Residue replacements in a minibinder against an acyltransferase family protein

The target was an acyltransferase family protein from Pseudomonadota.

Target sequence: MIRKNPSGDLPLIAESAYVDKTAIICGKVVIGEFSSIAHRSIVHGPCTVGNRVFIGFNSVLFNCVVGDGCVVRHNSVVDGRDLPEAFYVPSTTRIGPNTDLSQYPPVSVSASEFSEDVARTNVDLVRGYKALQNEF

Starting binder sequence: SLREHIIQNGMMGVPADMSQELRDQMRAVAEDTATNMEAALAADSDAALEQAAQDQKRDYDEIFEKYKAEQQ

Predicted starting complex, target first:
């Protein structure tokens, strides 16, 4: 869903960008070329998302500039903090105005953390699907 | 679908400068993981689920060691 804010600002989204139909893009937002906004994510302006950025499942961006090539993994929040080019945000991470970004090295340095993050996220996905099955 | 989510999760954030060969290996691991985790879900087996996760981490760690070697 793409929608205006109360001030009438409408998102500007590059044609090559992918925005999942379950995502919400609201207000003064720019999304660059070849970027992906995954399932259930929220991008609430003012936000500028650069080129080739990946925003993972159920993540929230608010009041931030996300540099080209950044990856924001699943269930993360970026609020009031700009991310430099090629920055990697692990799953379930909260980045706010005072967050020390030096604790988040690039993927090439923290590959074991990336591998663990992927594996653990998949377990959580499966357990979520199992819970839905049990409700029937 | 669960399979689509597992594969998407596994490929999101793979370094842009990783060779196509290593990237193909990452995708193959993600696909195998999706198959194994779907089977674990169908069997209602937490042990099989945790084993599939450990296997993915091991396989990904091995691919990243090759990637680090390419960077030298």
């Amino acid at each position: 869903m793409i929608r205006k804010n109360p001030s009438g600002d409408l998102p500007l989204i590059a044609e090559s960008a992918y925005v999942d139909k379950t995502a919400i893009i609201c207000g003064k937002v720019v999304i660059g070329e070849f970027s992906s906004i995954a399932h259930r994510s929220i991008v609430h302006g003012p936000c500028t998302v650069g080129n080739r950025v990946f925003i993972g499942f159920n993540s929230v961006l608010f009041n931030c500039v996300v540099g080209d090539g950044c990856v924001v993994r699943h269930n993360s929040v970026v609020d009031g903090r700009d991310l430099p080019e090629a920055f990697y945000v692990p799953s379930t991470t909260r980045i706010g105005p005072n967050t020390d970004l030096s604790q988040y090295p690039p993927v090439s340095v923290s590959a074991s953390e990336f591998s663990e993050d992927v594996a653990r996220t998949n377990v959580d996905l499966v357990r979520g699907y199992k819970a839905l099955q049990n409700e029937f | 679908s669960l399979r689509e989510h597992i594969i998407q999760n596994g490929m999101m954030g793979v370094p842009a400068d990783m060779s196509q060969e290593l990237r193909d290996q990452m995708r193959a691991v993600a696909e195998d993981t999706a198959t194994n985790m779907e089977a674990a879900l169908a069997a209602d087996s937490d042990a099989a689920l945790e084993q599939a996760a450990q296997d993915q981490k091991r396989d990904y760690d091995e691919i990243f060691e090759k990637y680090k070697a390419e960077q030298q």

All structures and binding outcomes described here were computed, not measured.

The first variant made the replacement K68->N in binder helix 3 and was predicted to stabilize the complex relative to the starting design. K68 had only grazed target S108 and A111, and the shorter, neutral asparagine kept just a marginal contact with S108. Such faint contacts did not explain the improvement. This variant became the baseline, the running best on which further replacements were made and judged.

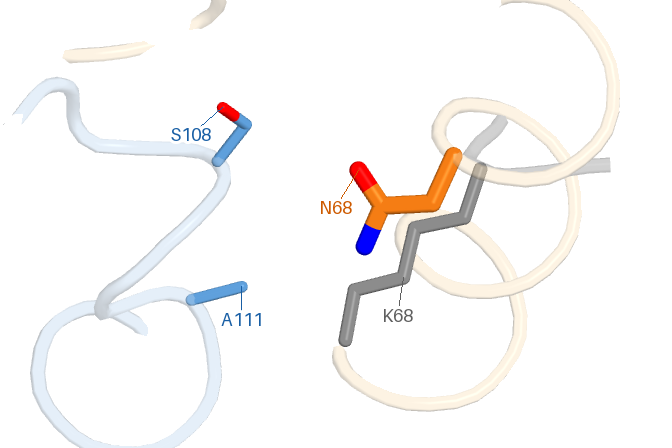
Binder replacement K68->N, with the old side chain in gray, the new one in orange, and target S108 and A111 in blue. Only one of the repeated predictions is pictured each time, with dashes for its possible hydrogen bonds; the description keeps to bonds found in a majority of the models.

A53->G, in helix 3, was predicted to diminish binding and was not kept. The alanine methyl group had rested on target A119, whereas glycine only brushed target A119 and V123. Removing this small nonpolar contact, along with glycine's poor helix propensity, may have outweighed new packing of binder M37 on target V123 and a new salt bridge from binder D46 to target R127.

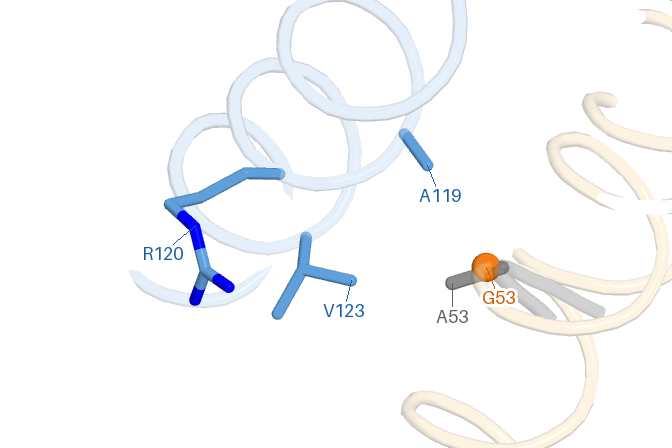
A53->G beside target A119, R120 and V123.

T33->K, in helix 2, gave a large predicted loss and was discarded. T33 had lightly touched target N122, and the lysine found no lasting partner. Elsewhere, binder Q8 lost its packing on target F57, while binder S1 gained a backbone hydrogen bond to target Y129. The local contacts did not account for so large an effect, although a long, charged side chain might have disturbed the binder's own helix packing.

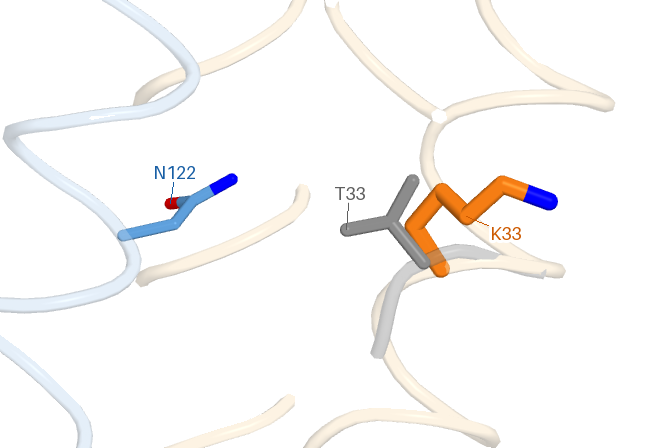
T33->K beside target N122.

The next variant combined H5->M and N9->Q in helix 1 with Q56->M and K57->G in helix 3. It was predicted to destabilize the complex, and the baseline stood. M5 kept the histidine's contacts with target H39 and L125 and added F57 and Y129. Q9 preserved most of the asparagine's network but lacked its hydrogen bond to target H74. M56 exchanged a hydrogen bond to target N122 for packing on V118 and A119, and G57 gave up the lysine's hydrogen bond to target S112 and its packing on S115 and E116. The lost polar contacts may have outweighed the added nonpolar ones, but no single replacement could be blamed.

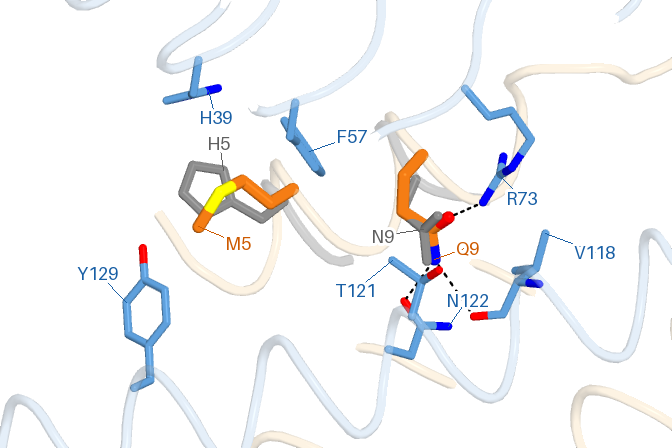
N9->Q and H5->M among target H39, F57, R73, V118, N122 and Y129.

M12->Y and G13->M in the loop after helix 1, together with M37->F in helix 2 and Q56->L in helix 3, were predicted to be highly damaging and were dropped. In the baseline, M12 lay against target G56 and F57, G13 skimmed target V71, Y88, V107 and F114, M37 contacted target N122 and V126, and Q56 hydrogen-bonded to that same N122. The variant could not be placed reliably on the target, so its contacts were unknown. Crowding from the added bulk was one possible cause.

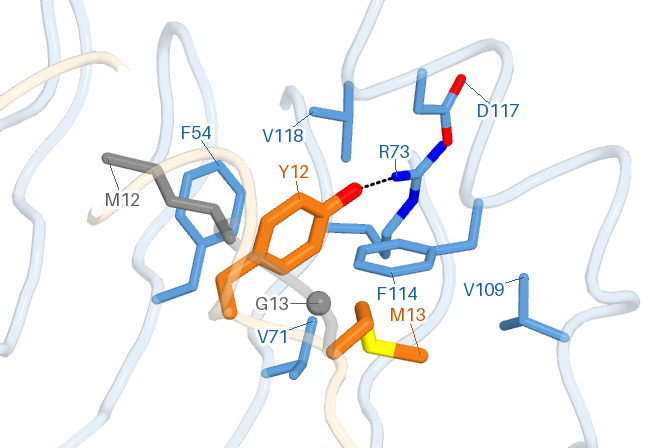
M12->Y and G13->M near target F54, V71, R73, F114 and V118.

K57->W, in helix 3, was predicted to diminish binding sharply and was not adopted. Tryptophan still lay against target S115 and E116 but did not reproduce the hydrogen bond to target S112. Binder Q8 also lost its hold on target F57, and binder E50 its salt bridge with target R120. This polar, acidic patch probably suited a flexible, positively charged side chain better than a large aromatic ring.

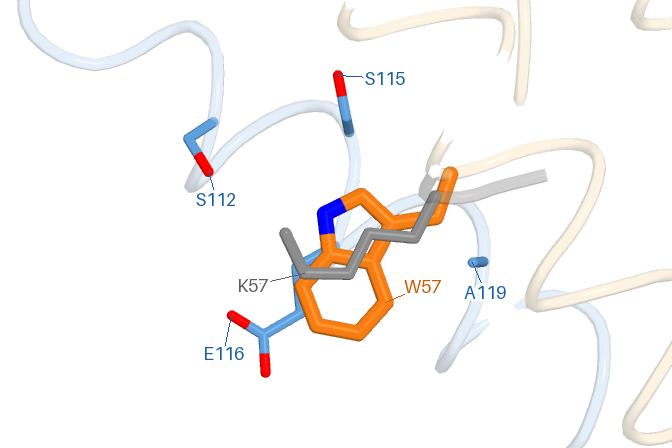
K57->W beside target S112, S115, E116 and A119.

A variant carrying N9->H in helix 1, L41->Y in helix 2, and L49->I and A53->W in helix 3 produced a large predicted loss and was set aside. N9 had made hydrogen bonds to target R73, H74, N122 and the V118 backbone. L41 had packed against target V126, K130 and Q133, L49 against target V123 and V126, and A53 against target A119. No trustworthy bound arrangement emerged for the variant. A disrupted network at position 9 or a tryptophan too large for the alanine's space could have contributed, but neither was tested alone.

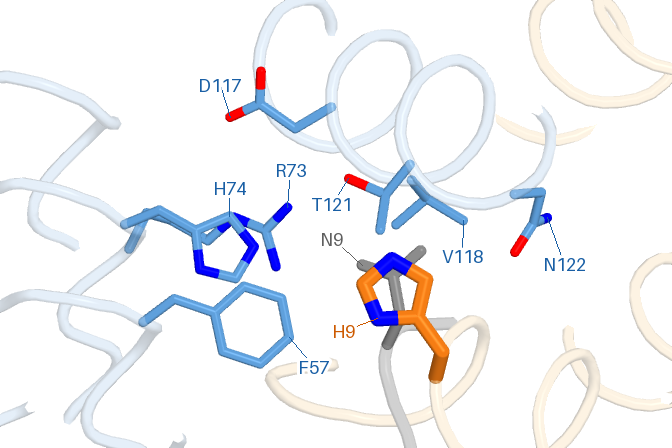
N9->H among target F57, R73, H74, V118, T121 and N122.

The loop replacement M12->L was predicted to destabilize the complex greatly, so methionine stayed. The backbone hydrogen bond to target R73 survived, as did contact with target G56, but leucine left target F57 and settled against F54, V71 and R73. Both side chains are hydrophobic, which suggested that shape mattered: unbranched methionine may have followed the surface toward target F57 in a way that branched leucine could not.

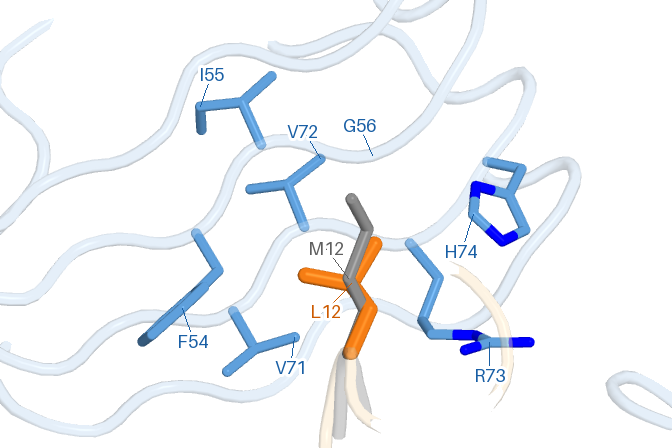
M12->L among target F54, G56, V71, R73 and H74.

With K57->I, in helix 3, came a large predicted loss, and the baseline was unchanged. Isoleucine retained packing on target S115 and E116 and reached A119, but its side chain could not hydrogen-bond to target S112. Binder Q8, N9 and E50 also lost interactions with target F57, V118 and R120, respectively. As with tryptophan, nonpolar contact appeared to be a poor substitute for the lysine's charged amino group.

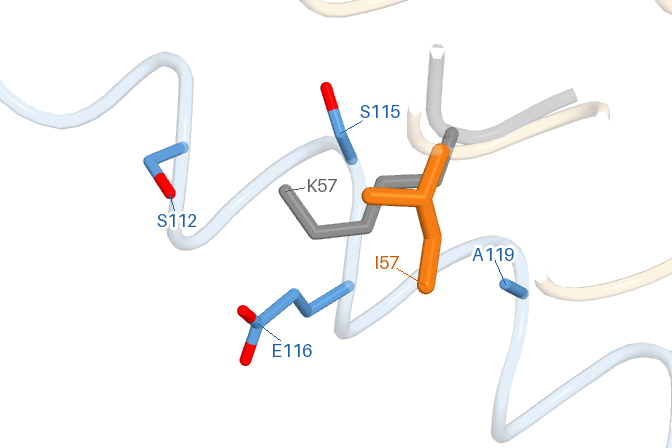
K57->I beside target S112, S115, E116 and A119.

Q8->M in helix 1, A16->D in the following loop, E38->A in helix 2 and A53->G in helix 3 were together predicted to boost binding. Where Q8 had packed only on target F57, M8 spread over target Y18, A38 and F57, a largely nonpolar patch suited to a flexible hydrophobic side chain. A16 had lacked a stable partner, whereas D16 lay against target R52 and formed a salt bridge with it. Binder H5 also gained packing on target F57. Binder position 38 made no persistent target contact before or after, and G53 again loosened the contact with target A119. Because A53->G had been unfavorable alone, the new contacts of M8 and D16 were plausible sources of the gain, though neither was isolated. All four replacements entered the new baseline.

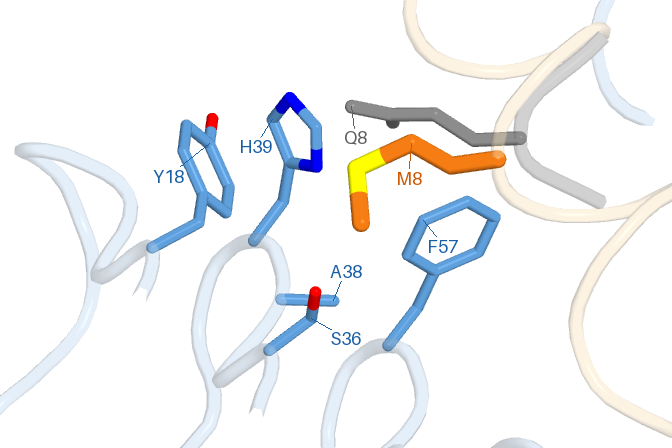
Q8->M among target Y18, S36, A38, H39 and F57.

H5->Q and M8->S in helix 1, D16->A in the loop and K57->I in helix 3 were predicted to be severely damaging as a set and were not retained. Q5 traded packing on target H39, F57 and L125 for a hydrogen bond to target Y129. S8 no longer engaged the patch that methionine had covered, and A16 touched target R52 and G69 without the salt bridge. I57 again lacked the bond to target S112, and binder N9 lost its hydrogen bonds to target R73 and H74. The earlier result for K57->I made it a likely contributor, but the shares could not be separated.

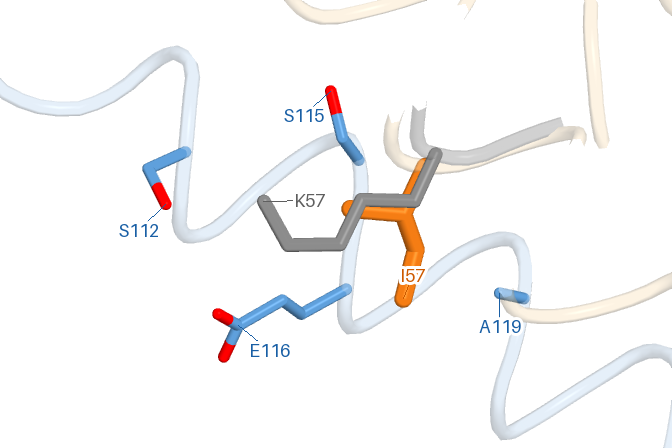
K57->I with target S112, S115, E116 and A119.

Combining H5->Q in helix 1, M12->V in the loop, L41->F in helix 2 and F64->L in helix 3 was predicted to diminish binding greatly, and the baseline held. Q5 made only glancing contact with the histidine's former partners. V12 kept target F54 and the backbone bond to R73 and gained V71, but withdrew from target G56, F57 and H74. F41 added target Y129, while L64 kept target A111 and F114. Binder M8 lost packing on target Y18, as did binder N9 on target F57 and H74. Valine's shift resembled leucine's at position 12, consistent with a poor fit for branched side chains there, although the other replacements may have contributed.

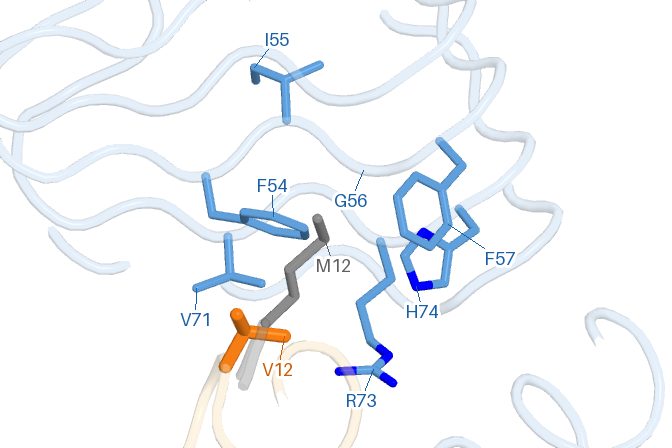
M12->V among target F54, G56, F57, V71, R73 and H74.

L49->Y, in helix 3, was predicted to be tolerated, with essentially no change, and leucine was kept. Tyrosine maintained the packing on target V123 and V126 and extended to R127. Binder S1, L41 and D46 also picked up interactions with target Y129, Q133 and K130, respectively. The site apparently had room for a ring, but the extra contacts brought no predicted advantage.

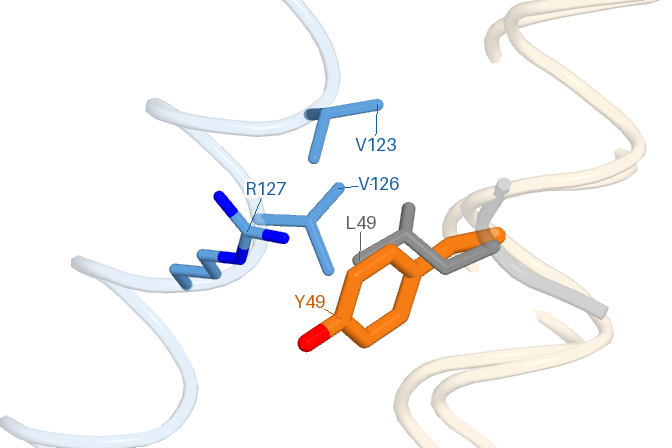
L49->Y beside target V123, V126 and R127.

H5->W, in helix 1, left predicted binding about the same and was not carried forward. Tryptophan still packed against target H39 and L125, gaining a hydrogen bond to H39 while losing contact with target F57. These changes may have offset each other, allowing either aromatic side chain to serve.

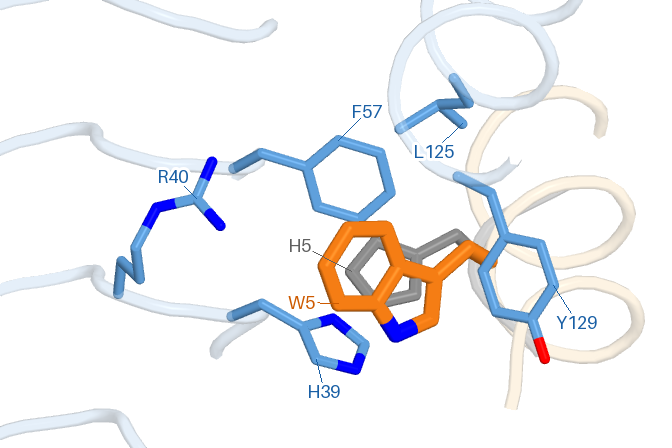
H5->W among target H39, R40, F57, L125 and Y129.

L41->I, in helix 2, brought neither a predicted gain nor a predicted loss, so the baseline remained. Both isomers contacted target V126, with isoleucine leaning on target Y129 instead of K130. Preserving the hydrophobic contact with the valine may have been sufficient.

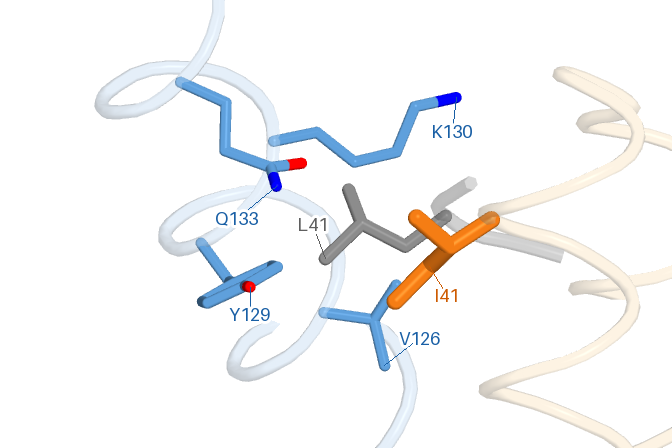
L41->I beside target V126, Y129, K130 and Q133.

E4->D and M8->T in helix 1, G13->P in the loop and K57->A in helix 3 were predicted to destabilize the complex strongly and were rejected. The variant's position on the target was too uncertain for contacts to be assigned. E4 had had no regular target partner, but M8 had covered target Y18, A38 and F57, G13 had sat just against the target surface, and K57 had bonded to target S112. Shortening two interface side chains and restricting the loop backbone with proline were all possible causes.

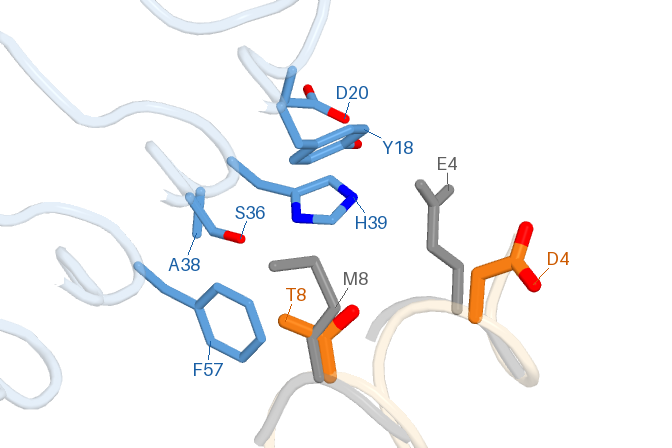
M8->T and E4->D, overlaid on the baseline pose, near target Y18, D20, A38, H39 and F57.

H5->E in helix 1, with K57->A, D61->N and F64->Y in helix 3, resulted in a large predicted loss and was not kept. E5 retained the histidine's packing partners and added a salt bridge to target R40, plus packing and a hydrogen bond with target Y129. A57 held only target E116. N61 replaced the aspartate's hydrogen bond to target S115 with one from its own backbone, and also engaged target A111 and the S112 backbone. Y64 kept target A111 and F114, while binder P15 lost target V107. The outcome matched the direction of every other variant lacking K57, although the lysine's part was not isolated here.

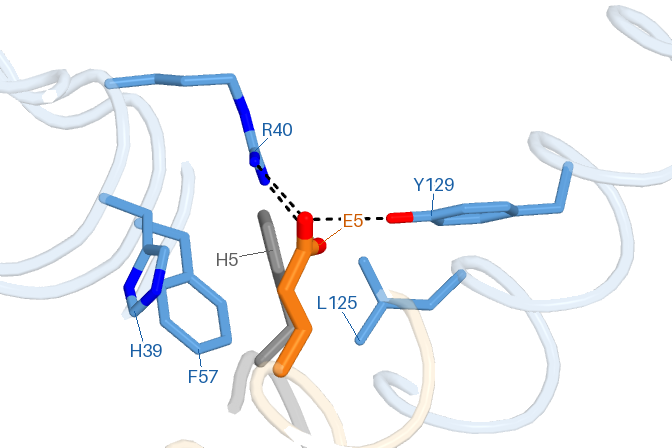
H5->E among target H39, R40, F57, L125 and Y129.

The best design overall carried Q8->M, A16->D, E38->A, A53->G and K68->N. It showed a large predicted gain over the starting design, and its interface was modelled with confidence.

Final binder sequence: SLREHIIMNGMMGVPDDMSQELRDQMRAVAEDTATNMAAALAADSDAALEQAGQDQKRDYDEIFEKYNAEQQ

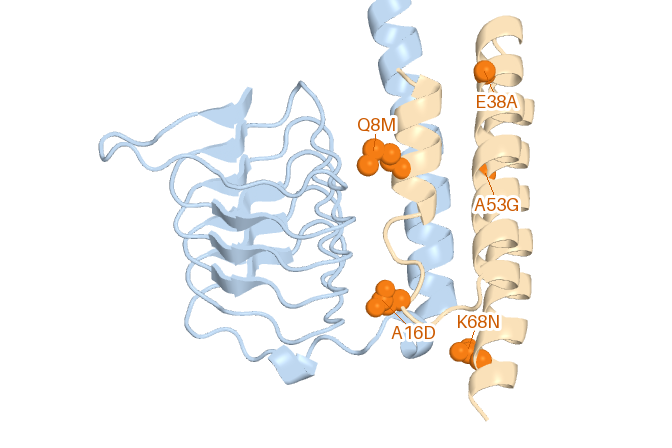
The whole final complex, with the target in pale blue, the binder in pale orange and the side chains that differ from the start as orange spheres.

Taken together, the predictions favored flexible hydrophobic side chains around target F57, supplied by binder M8 and M12, next to a compact polar N9 that hydrogen-bonded to target R73, H74, N122 and the V118 backbone. An acidic D16 opposite target R52 belonged to the favored combination, though it and M8 were never tested alone. Along the target's helical surface, binder M37, L41, L49, Y60 and F64 provided nonpolar packing, binder D44 and E50 paired with target K130, R120 and R127, and binder Q56, K57 and D61 supplied hydrogen bonds. Among these interface positions, single replacements most clearly supported methionine at 12 and lysine at 57, whereas tryptophan at 5, isoleucine at 41 and tyrosine at 49 were tolerated without benefit. The predictions argued against branched side chains at binder position 12, hydrophobic substitutes at 57, lysine at 33 and glycine at 53 as a lone change, as well as the combinations that altered N9 or G13.